Side-chain changes in a minibinder against a Neisseria DUF306 domain

An exposed loop beside a helix presents a mixed chemical problem, with backbone groups, nonpolar side chains and charges all close together. A binder must make up for the water it displaces from each. The site studied here is such a surface on a DUF306 domain-containing protein from Neisseria, and the binder is a 64-residue miniprotein. All complexes are computer models, and every outcome is a prediction drawn from them rather than a measurement.

Target sequence: MKHSAILAAALLTVSAPSFAAPSGVPEGRWRITGVDGKSASGTLVFDRASSRLHADAGCNMLSAGYRVRKGRLNVSHAVTTLKACEPEVMTAEEKLSGALSAVRRYRFRETPAGAELVLADKYGKVRILAVKEAKDAPPAAETAE

Starting binder sequence: PVFEFESQKLPNSRSEKEMREVAKRLFREMERAIKENPSLESQIRMLERRLEKQLRQFLRERRR

Predicted structure:
Amino acid sequence: MKHSAILAAALLTVSAPSFAAPSGVPEGRWRITGVDGKSASGTLVFDRASSRLHADAGCNMLSAGYRVRKGRLNVSHAVTTLKACEPEVMTAEEKLSGALSAVRRYRFRETPAGAELVLADKYGKVRILAVKEAKDAPPAAETAE
Amino acid sequence: PVFEFESQKLPNSRSEKEMREVAKRLFREMERAIKENPSLESQIRMLERRLEKQLRQFLRERRR
Repeated sequence: MKHSAILAAALLTVSAPSFAAPSGVPEGRWRITGVDGKSASGTLVFDRASSRLHADAGCNMLSAGYRVRKGRLNVSHAVTTLKACEPEVMTAEEKLSGALSAVRRYRFRETPAGAELVLADKYGKVRILAVKEAKDAPPAAETAE
Repeated sequence: PVFEFESQKLPNSRSEKEMREVAKRLFREMERAIKENPSLESQIRMLERRLEKQLRQFLRERRR
């Protein structure tokens, strides 16, 4: 032992890539896991260079601007593409859009599966949960023209 | 997607006049699409409400 095994404790595995990615602000690609306390799916991408985020819950692409300051996050009103899909999917998009527009705070949380992004409103109520996706397909680029 | 309207998004460099004109065109297309595809009326009505909301939000942001 000594052999390091222990090393570092939980360790080794330490190359915790999830930690290497965040610079203390939301950026990159995240998989949505929850909206307003219910299980949800979709993708949330923060493009730090343009200060835009994009979200996709299965039908339309939602796009909005965002600004970050000391754990606070402002999201502009989102615009969407105009596709008709199954009503259940369109309803889920509406709930995601509503939750996203209410977000005012963010924090990161460690989980055994990697980093989790927690987005909350001004009262601290959790509105969106997402987990970091491994290196991946580029974000959709058909946001505002 | 079961149906998609041509204008993916409102124009990027948007005057209020341009935004209203694009919105009017899209509303007309949506009503036509309902007539041609009655089974999609509920979904297209949802898109109409979204477009109205987006237009309203756009106008509010310009006044702030």

At the start, the binder's N-terminal segment forms backbone hydrogen bonds with the target loop at Leu82 and Ala84. The binder's third helix runs from target His77 to the target helix bearing Pro87, Met90, Glu93 and Glu94. Every change is made in the binder, and each round is compared with the baseline, the best design up to that point.

In round 1, Phe3Met ranks higher. Both residues sit in the binder's strand and make the same backbone hydrogen bond with target Ala84, so the contacts do not explain the gain. Met3 enters the baseline.

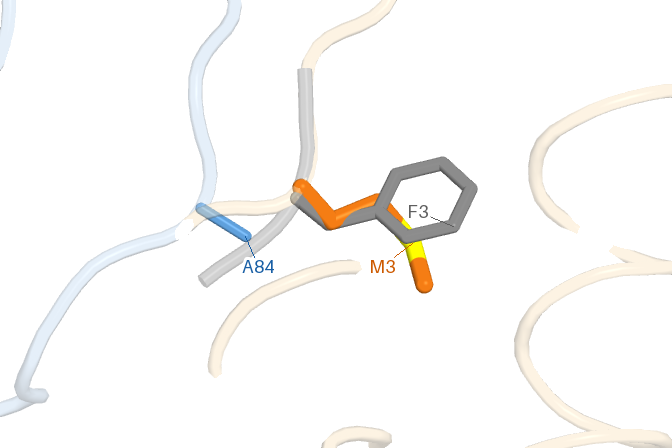
Phe3Met beside target Ala84, with the old side chain in gray, the new one in orange and the target in blue. The close-ups each come from a single predicted structure, whose polar contacts are dashed; the text counts only contacts that most of the models share.

Round 2, Met3Lys + Gln57Tyr, ranks lower. Lys3 keeps the backbone bond to target Ala84, and Tyr57 lies against target His77 as glutamine did. Binder Gln8 gains a backbone bond to target Leu82, while binder Ser7 leaves that leucine and binder Gln54 loses its hydrogen bond to target Thr80. Neither change can be blamed individually, and both are dropped.

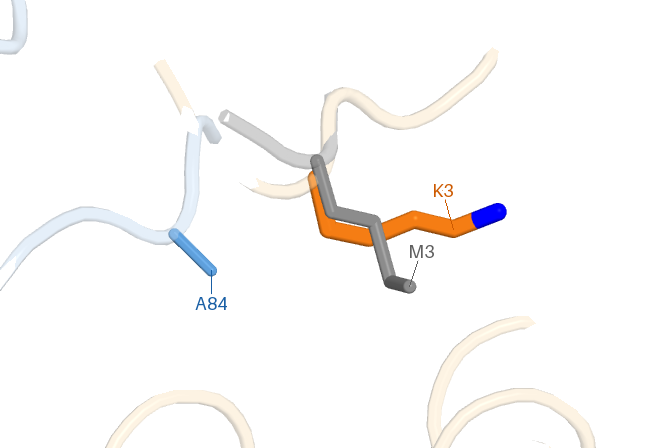
Met3Lys beside target Ala84.

Leu47Glu, in round 3, ranks far lower. From the third helix, Leu47 packs against target Leu82, Lys83, Ala84 and Met90, whereas the glutamate variant cannot be placed reliably on the target. Burying a carboxylate in this largely nonpolar patch is probably too costly.

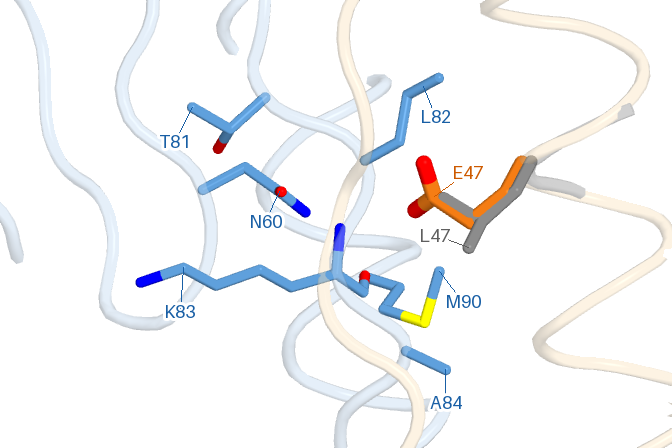
Leu47Glu overlaid on the baseline pose, near target Leu82, Lys83, Ala84 and Met90.

Round 4 tests Gln43Leu, which is expected to hurt considerably. Gln43, also in the third helix, rests on target Pro87 and Met90, but leucine retains only the proline. Binder Val2 and Leu26 pick up contacts with the target loop, and binder Ser7 loses its own. A more hydrophobic side chain does not necessarily fit a nonpolar neighbor better.

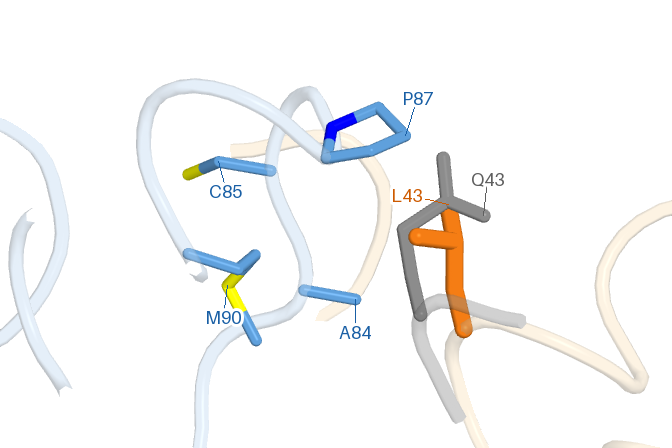
Gln43Leu with target Ala84, Cys85, Pro87 and Met90.

The Ser7His + Gln43Met pair of round 5 ranks far lower. In the first helix, His7 only grazes target Leu82, where serine was in firm contact. Met43 brushes target Ala84 through Pro87 and Met90 without settling on any. Looser packing at either position could be responsible, despite new contacts from binder Leu26 and Met46.

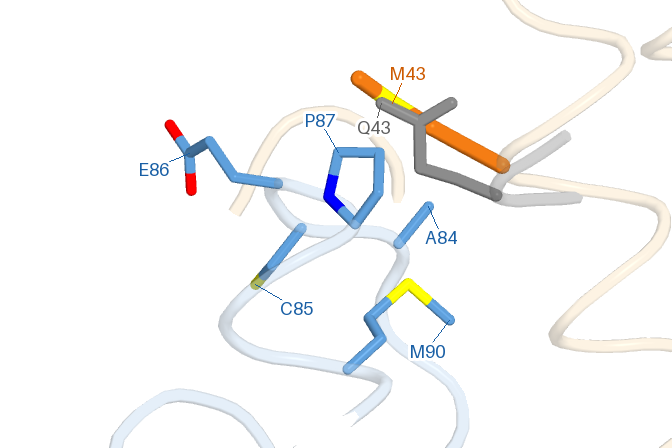
Gln43Met with target Ala84, Cys85, Glu86, Pro87 and Met90.

In round 6, Arg50Met ranks far lower. Arg50 reaches from the third helix to form salt bridges with target Glu93 and Glu94 and a hydrogen bond to the backbone of target Met90. Methionine offers neither the charge nor the hydrogen-bond donors, which likely explains why no dependable binding mode emerges.

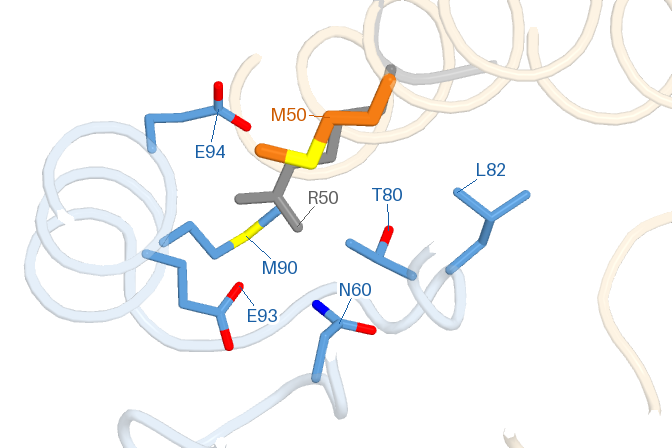
Arg50Met overlaid on the baseline pose, near target Met90, Glu93 and Glu94.

A large drop in rank follows Leu47Trp in round 7. The model again fails to settle on a complex. Tryptophan is hydrophobic, but its rigid double ring is probably too large for the space between target Leu82 and Met90. Together with the glutamate result, this suggests that both size and polarity matter here.

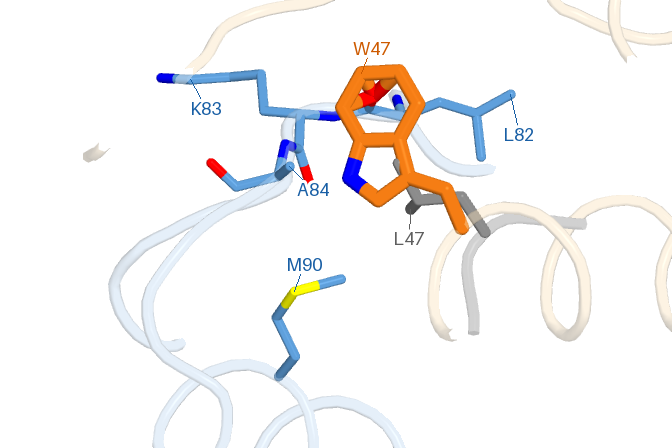
Leu47Trp with target Leu82, Lys83, Ala84 and Met90.

Round 8 combines Gln43Leu + Leu47Met and ranks far lower. Met47 keeps the same target partners as Leu47, while Leu43 trades target Pro87 and Met90 for Ala84. Because Gln43Leu alone already causes a large drop, this round says little about methionine at position 47.

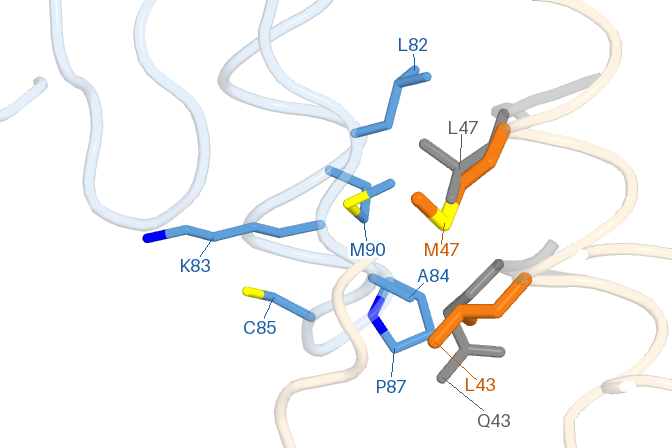
Gln43Leu + Leu47Met with target Leu82, Ala84, Pro87 and Met90.

Met30Leu, the change in round 9, is expected to hurt substantially. Met30 in the second helix makes only light contact with target Leu82, and the shorter leucine makes no consistent contact. Binder Phe5 and Leu26 close on that target residue as binder Ser7 moves off it. The penalty is large for so faint a contact and may reflect altered packing within the binder.

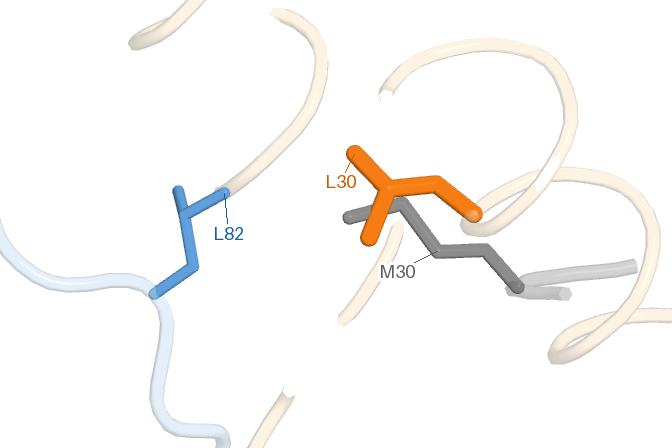
Met30Leu near target Leu82.

Round 10, Gln43Trp, ranks far lower. Tryptophan lies against target Cys85, Glu86 and Pro87 but gives up glutamine's contact with target Met90. Added bulk appears to be no substitute for the original fit.

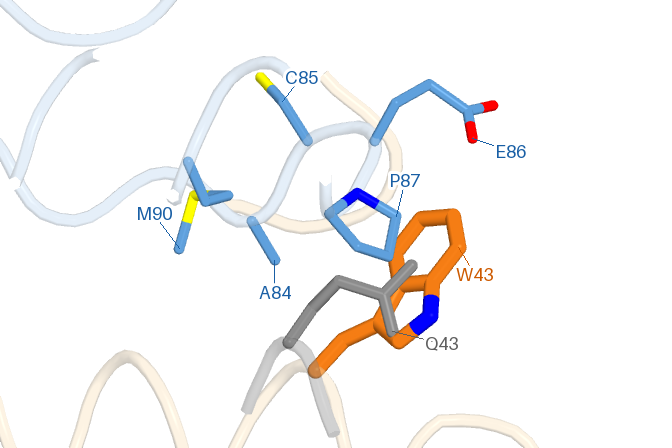
Gln43Trp with target Cys85, Glu86, Pro87 and Met90.

With Leu51Gly in round 11, the design ranks far lower. Leu51 only skims target Leu82, yet without it the binder has no reliable placement. Glycine removes the side chain and favors helix poorly, so the loss may come from weakening the third helix or its packing.

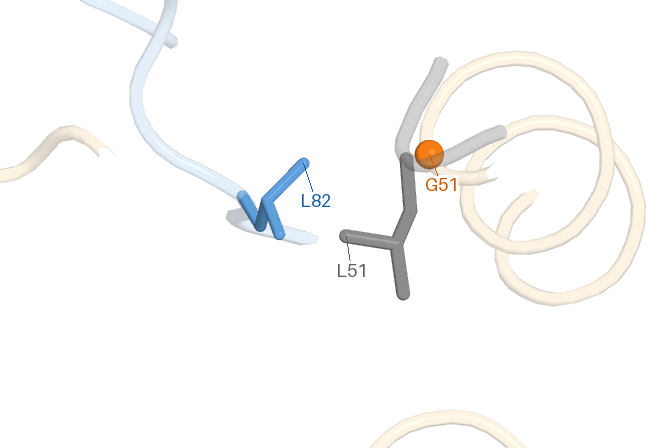
Leu51Gly overlaid on the baseline pose, near target Leu82.

Round 12 introduces Val2Leu + Gln57Ala and ranks higher. In the baseline, Val2 in the N-terminal loop packs on target Cys85. Leu2 keeps that contact and adds both packing and a backbone hydrogen bond with target Ala84. Ala57 still touches target His77, and alanine generally suits a helix. Either change could supply the gain, and both join the baseline.

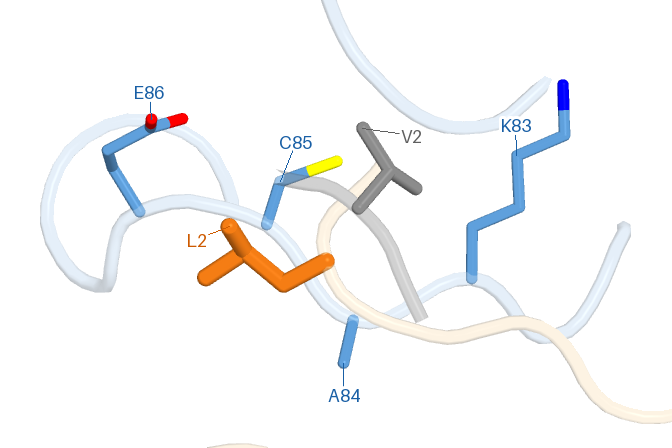
Val2Leu with target Lys83, Ala84, Cys85 and Glu86.

Round 13 repeats Arg50Met on the updated baseline, and it ranks far lower. With the arginine's bonds to target Met90, Glu93 and Glu94 removed, the complex is once more uncertain. The recent gain does not make up for them.

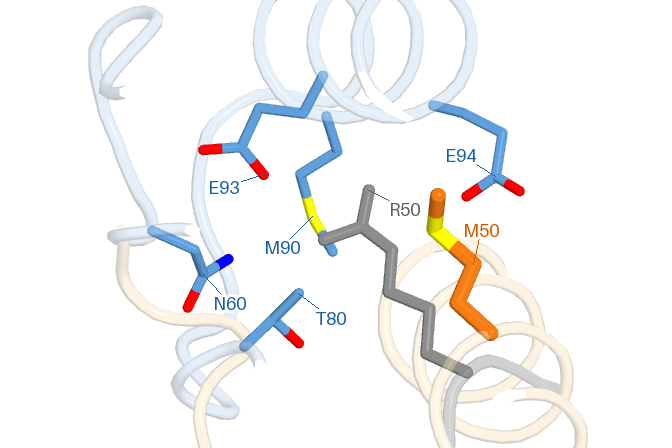
Arg50Met overlaid on the baseline pose, near target Thr80, Met90, Glu93 and Glu94.

Met46Gln is expected to hurt in round 14. Like methionine, glutamine at this third-helix position packs on target Met90, and it adds a hydrogen bond to that residue's backbone. Binder Phe58, however, loses contact with target Val79. The new bond may not repay the cost of stripping water from an amide.

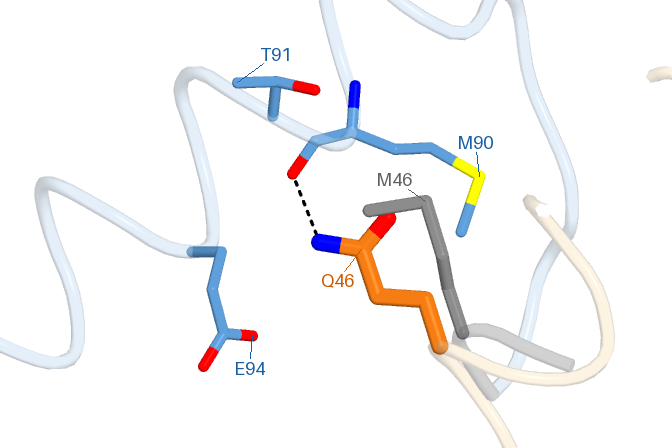
Met46Gln with target Met90, Thr91 and Glu94.

In round 15, Gln54Asn is expected to help. Gln54 in the third helix hydrogen-bonds to target Thr80, while asparagine bonds to that residue's backbone and also packs on target Val79. Binder Met30 now packs on target Leu82, and binder Glu61 forms a salt bridge with target Arg52. The shorter amide may seat the helix better, outweighing the loss of binder Ala57's contact with target His77 and the approach of binder Arg64 to the like-charged target Arg67. Asn54 is carried forward.

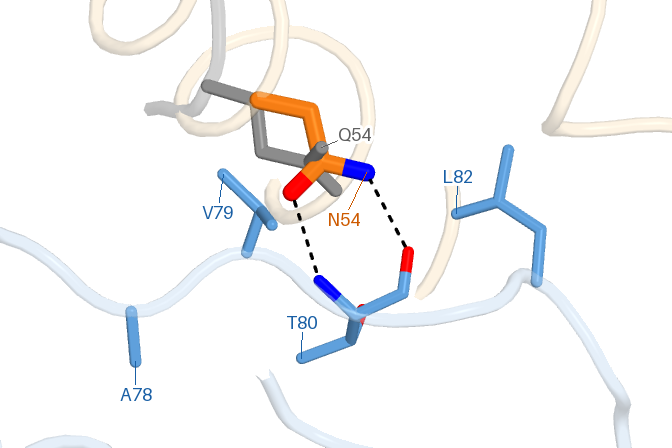
Gln54Asn with target Ala78, Val79, Thr80 and Leu82.

Pro1Val, in round 16, ranks about the same. Valine keeps the terminal proline's packing on target Lys83 and adds target Cys85. The extra contact brings no evident benefit, and Pro1 stays.

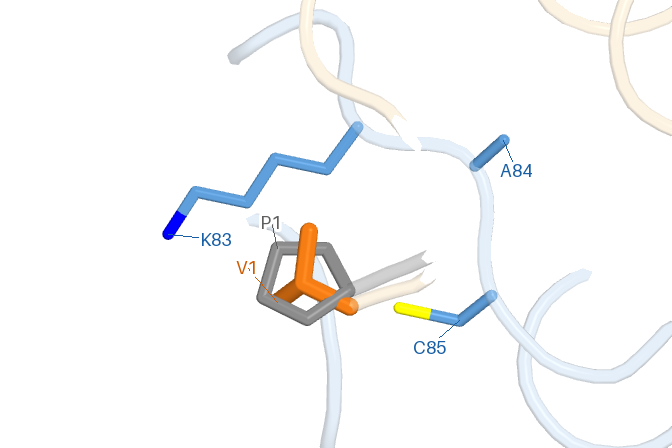
Pro1Val with target Lys83, Ala84 and Cys85.

Round 17 tries Pro1Lys and leaves the rank essentially unchanged. Lysine only brushes target Lys83, Ala84 and Cys85, and binder Arg64 moves away from target Arg67. The chain end appears tolerant, and the baseline keeps proline.

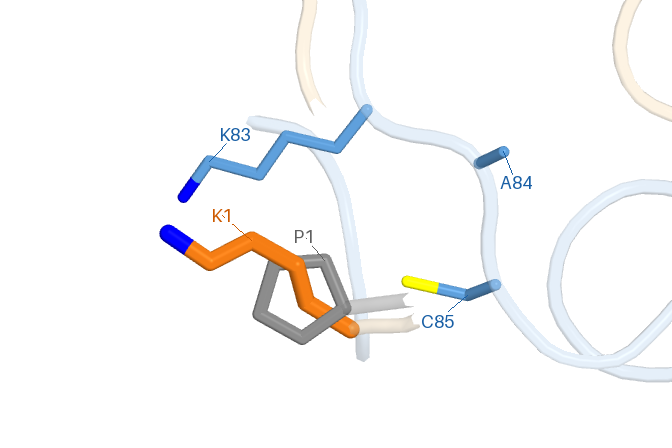
Pro1Lys with target Lys83, Ala84 and Cys85.

In round 18, Leu2Met + Arg50Trp ranks far lower. No trustworthy complex remains to show Leu2's former contacts with target Ala84 and Cys85 or Arg50's salt bridges. Loss of the arginine is the likelier cause, given the Arg50Met results, although the two changes are not separated.

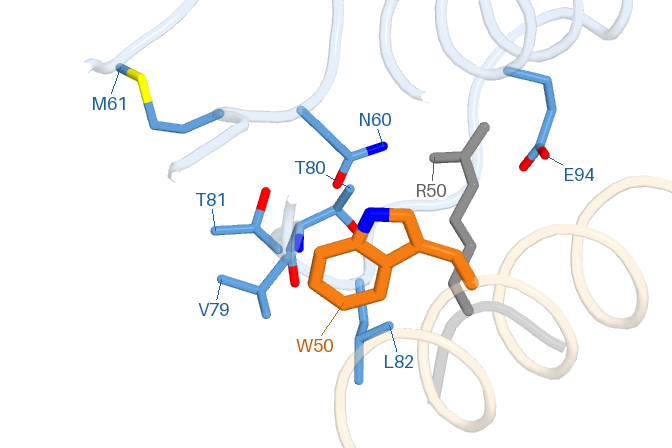
Arg50Trp overlaid on the baseline pose, near target Thr80, Leu82 and Glu94.

Round 19, Gln43Trp + Met46Leu, ranks lower. This time Trp43 keeps target Pro87 and Met90 and adds Thr91, while Leu46 retains target Glu94 but loses Met90. Binder Leu47 and Arg50 also lose their contacts with target Met90, and the salt bridge from binder Glu61 to target Arg52 breaks. Binder Leu51 gains packing on target Leu82. The pair seems to disturb how the third helix sits, and it is not kept.

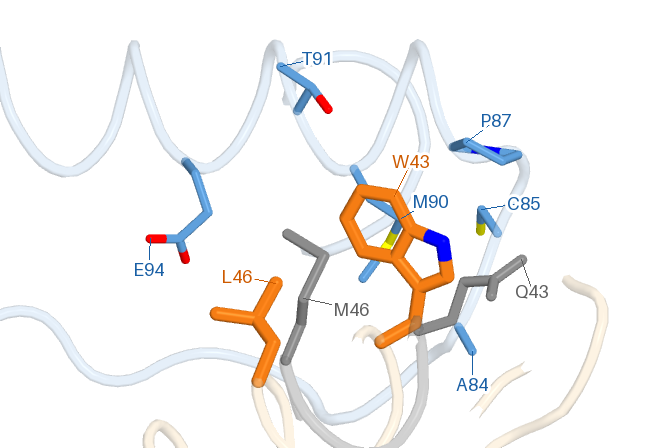
Gln43Trp + Met46Leu with target Pro87, Met90, Thr91 and Glu94.

The best design overall is the baseline from round 15, carrying Val2Leu + Phe3Met + Gln54Asn + Gln57Ala. It ranks far higher than the starting design, and its interface is predicted with confidence.

Final binder sequence: PLMEFESQKLPNSRSEKEMREVAKRLFREMERAIKENPSLESQIRMLERRLEKNLRAFLRERRR

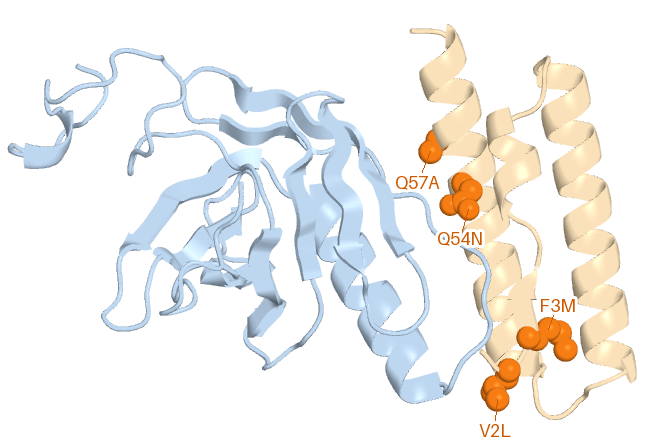
The final complex, with the target in pale blue, the binder in pale orange and the side chains that differ from the start as orange spheres.

The predictions favor a binder that pairs its N-terminal backbone with target Leu82 and Ala84 and lays a helix across the neighboring surface. On that helix, they favor a medium-sized nonpolar side chain at position 47, between target Leu82 and Met90, and arginine at position 50, facing target Glu93 and Glu94. Binder Gln43 and Met46 are preferred against target Met90, and the short amide of binder Asn54 against target Val79 and Thr80. Binder Met30 and Leu51 are worth keeping despite their modest contacts. Methionine is favored at binder position 3, Leu2 and Ala57 are supported only as a pair, and position 1 is permissive. The models argue against charge or great bulk at binder position 47, uncharged replacements at 50, hydrophobic replacements at 43, a polar amide at 46 and glycine at 51.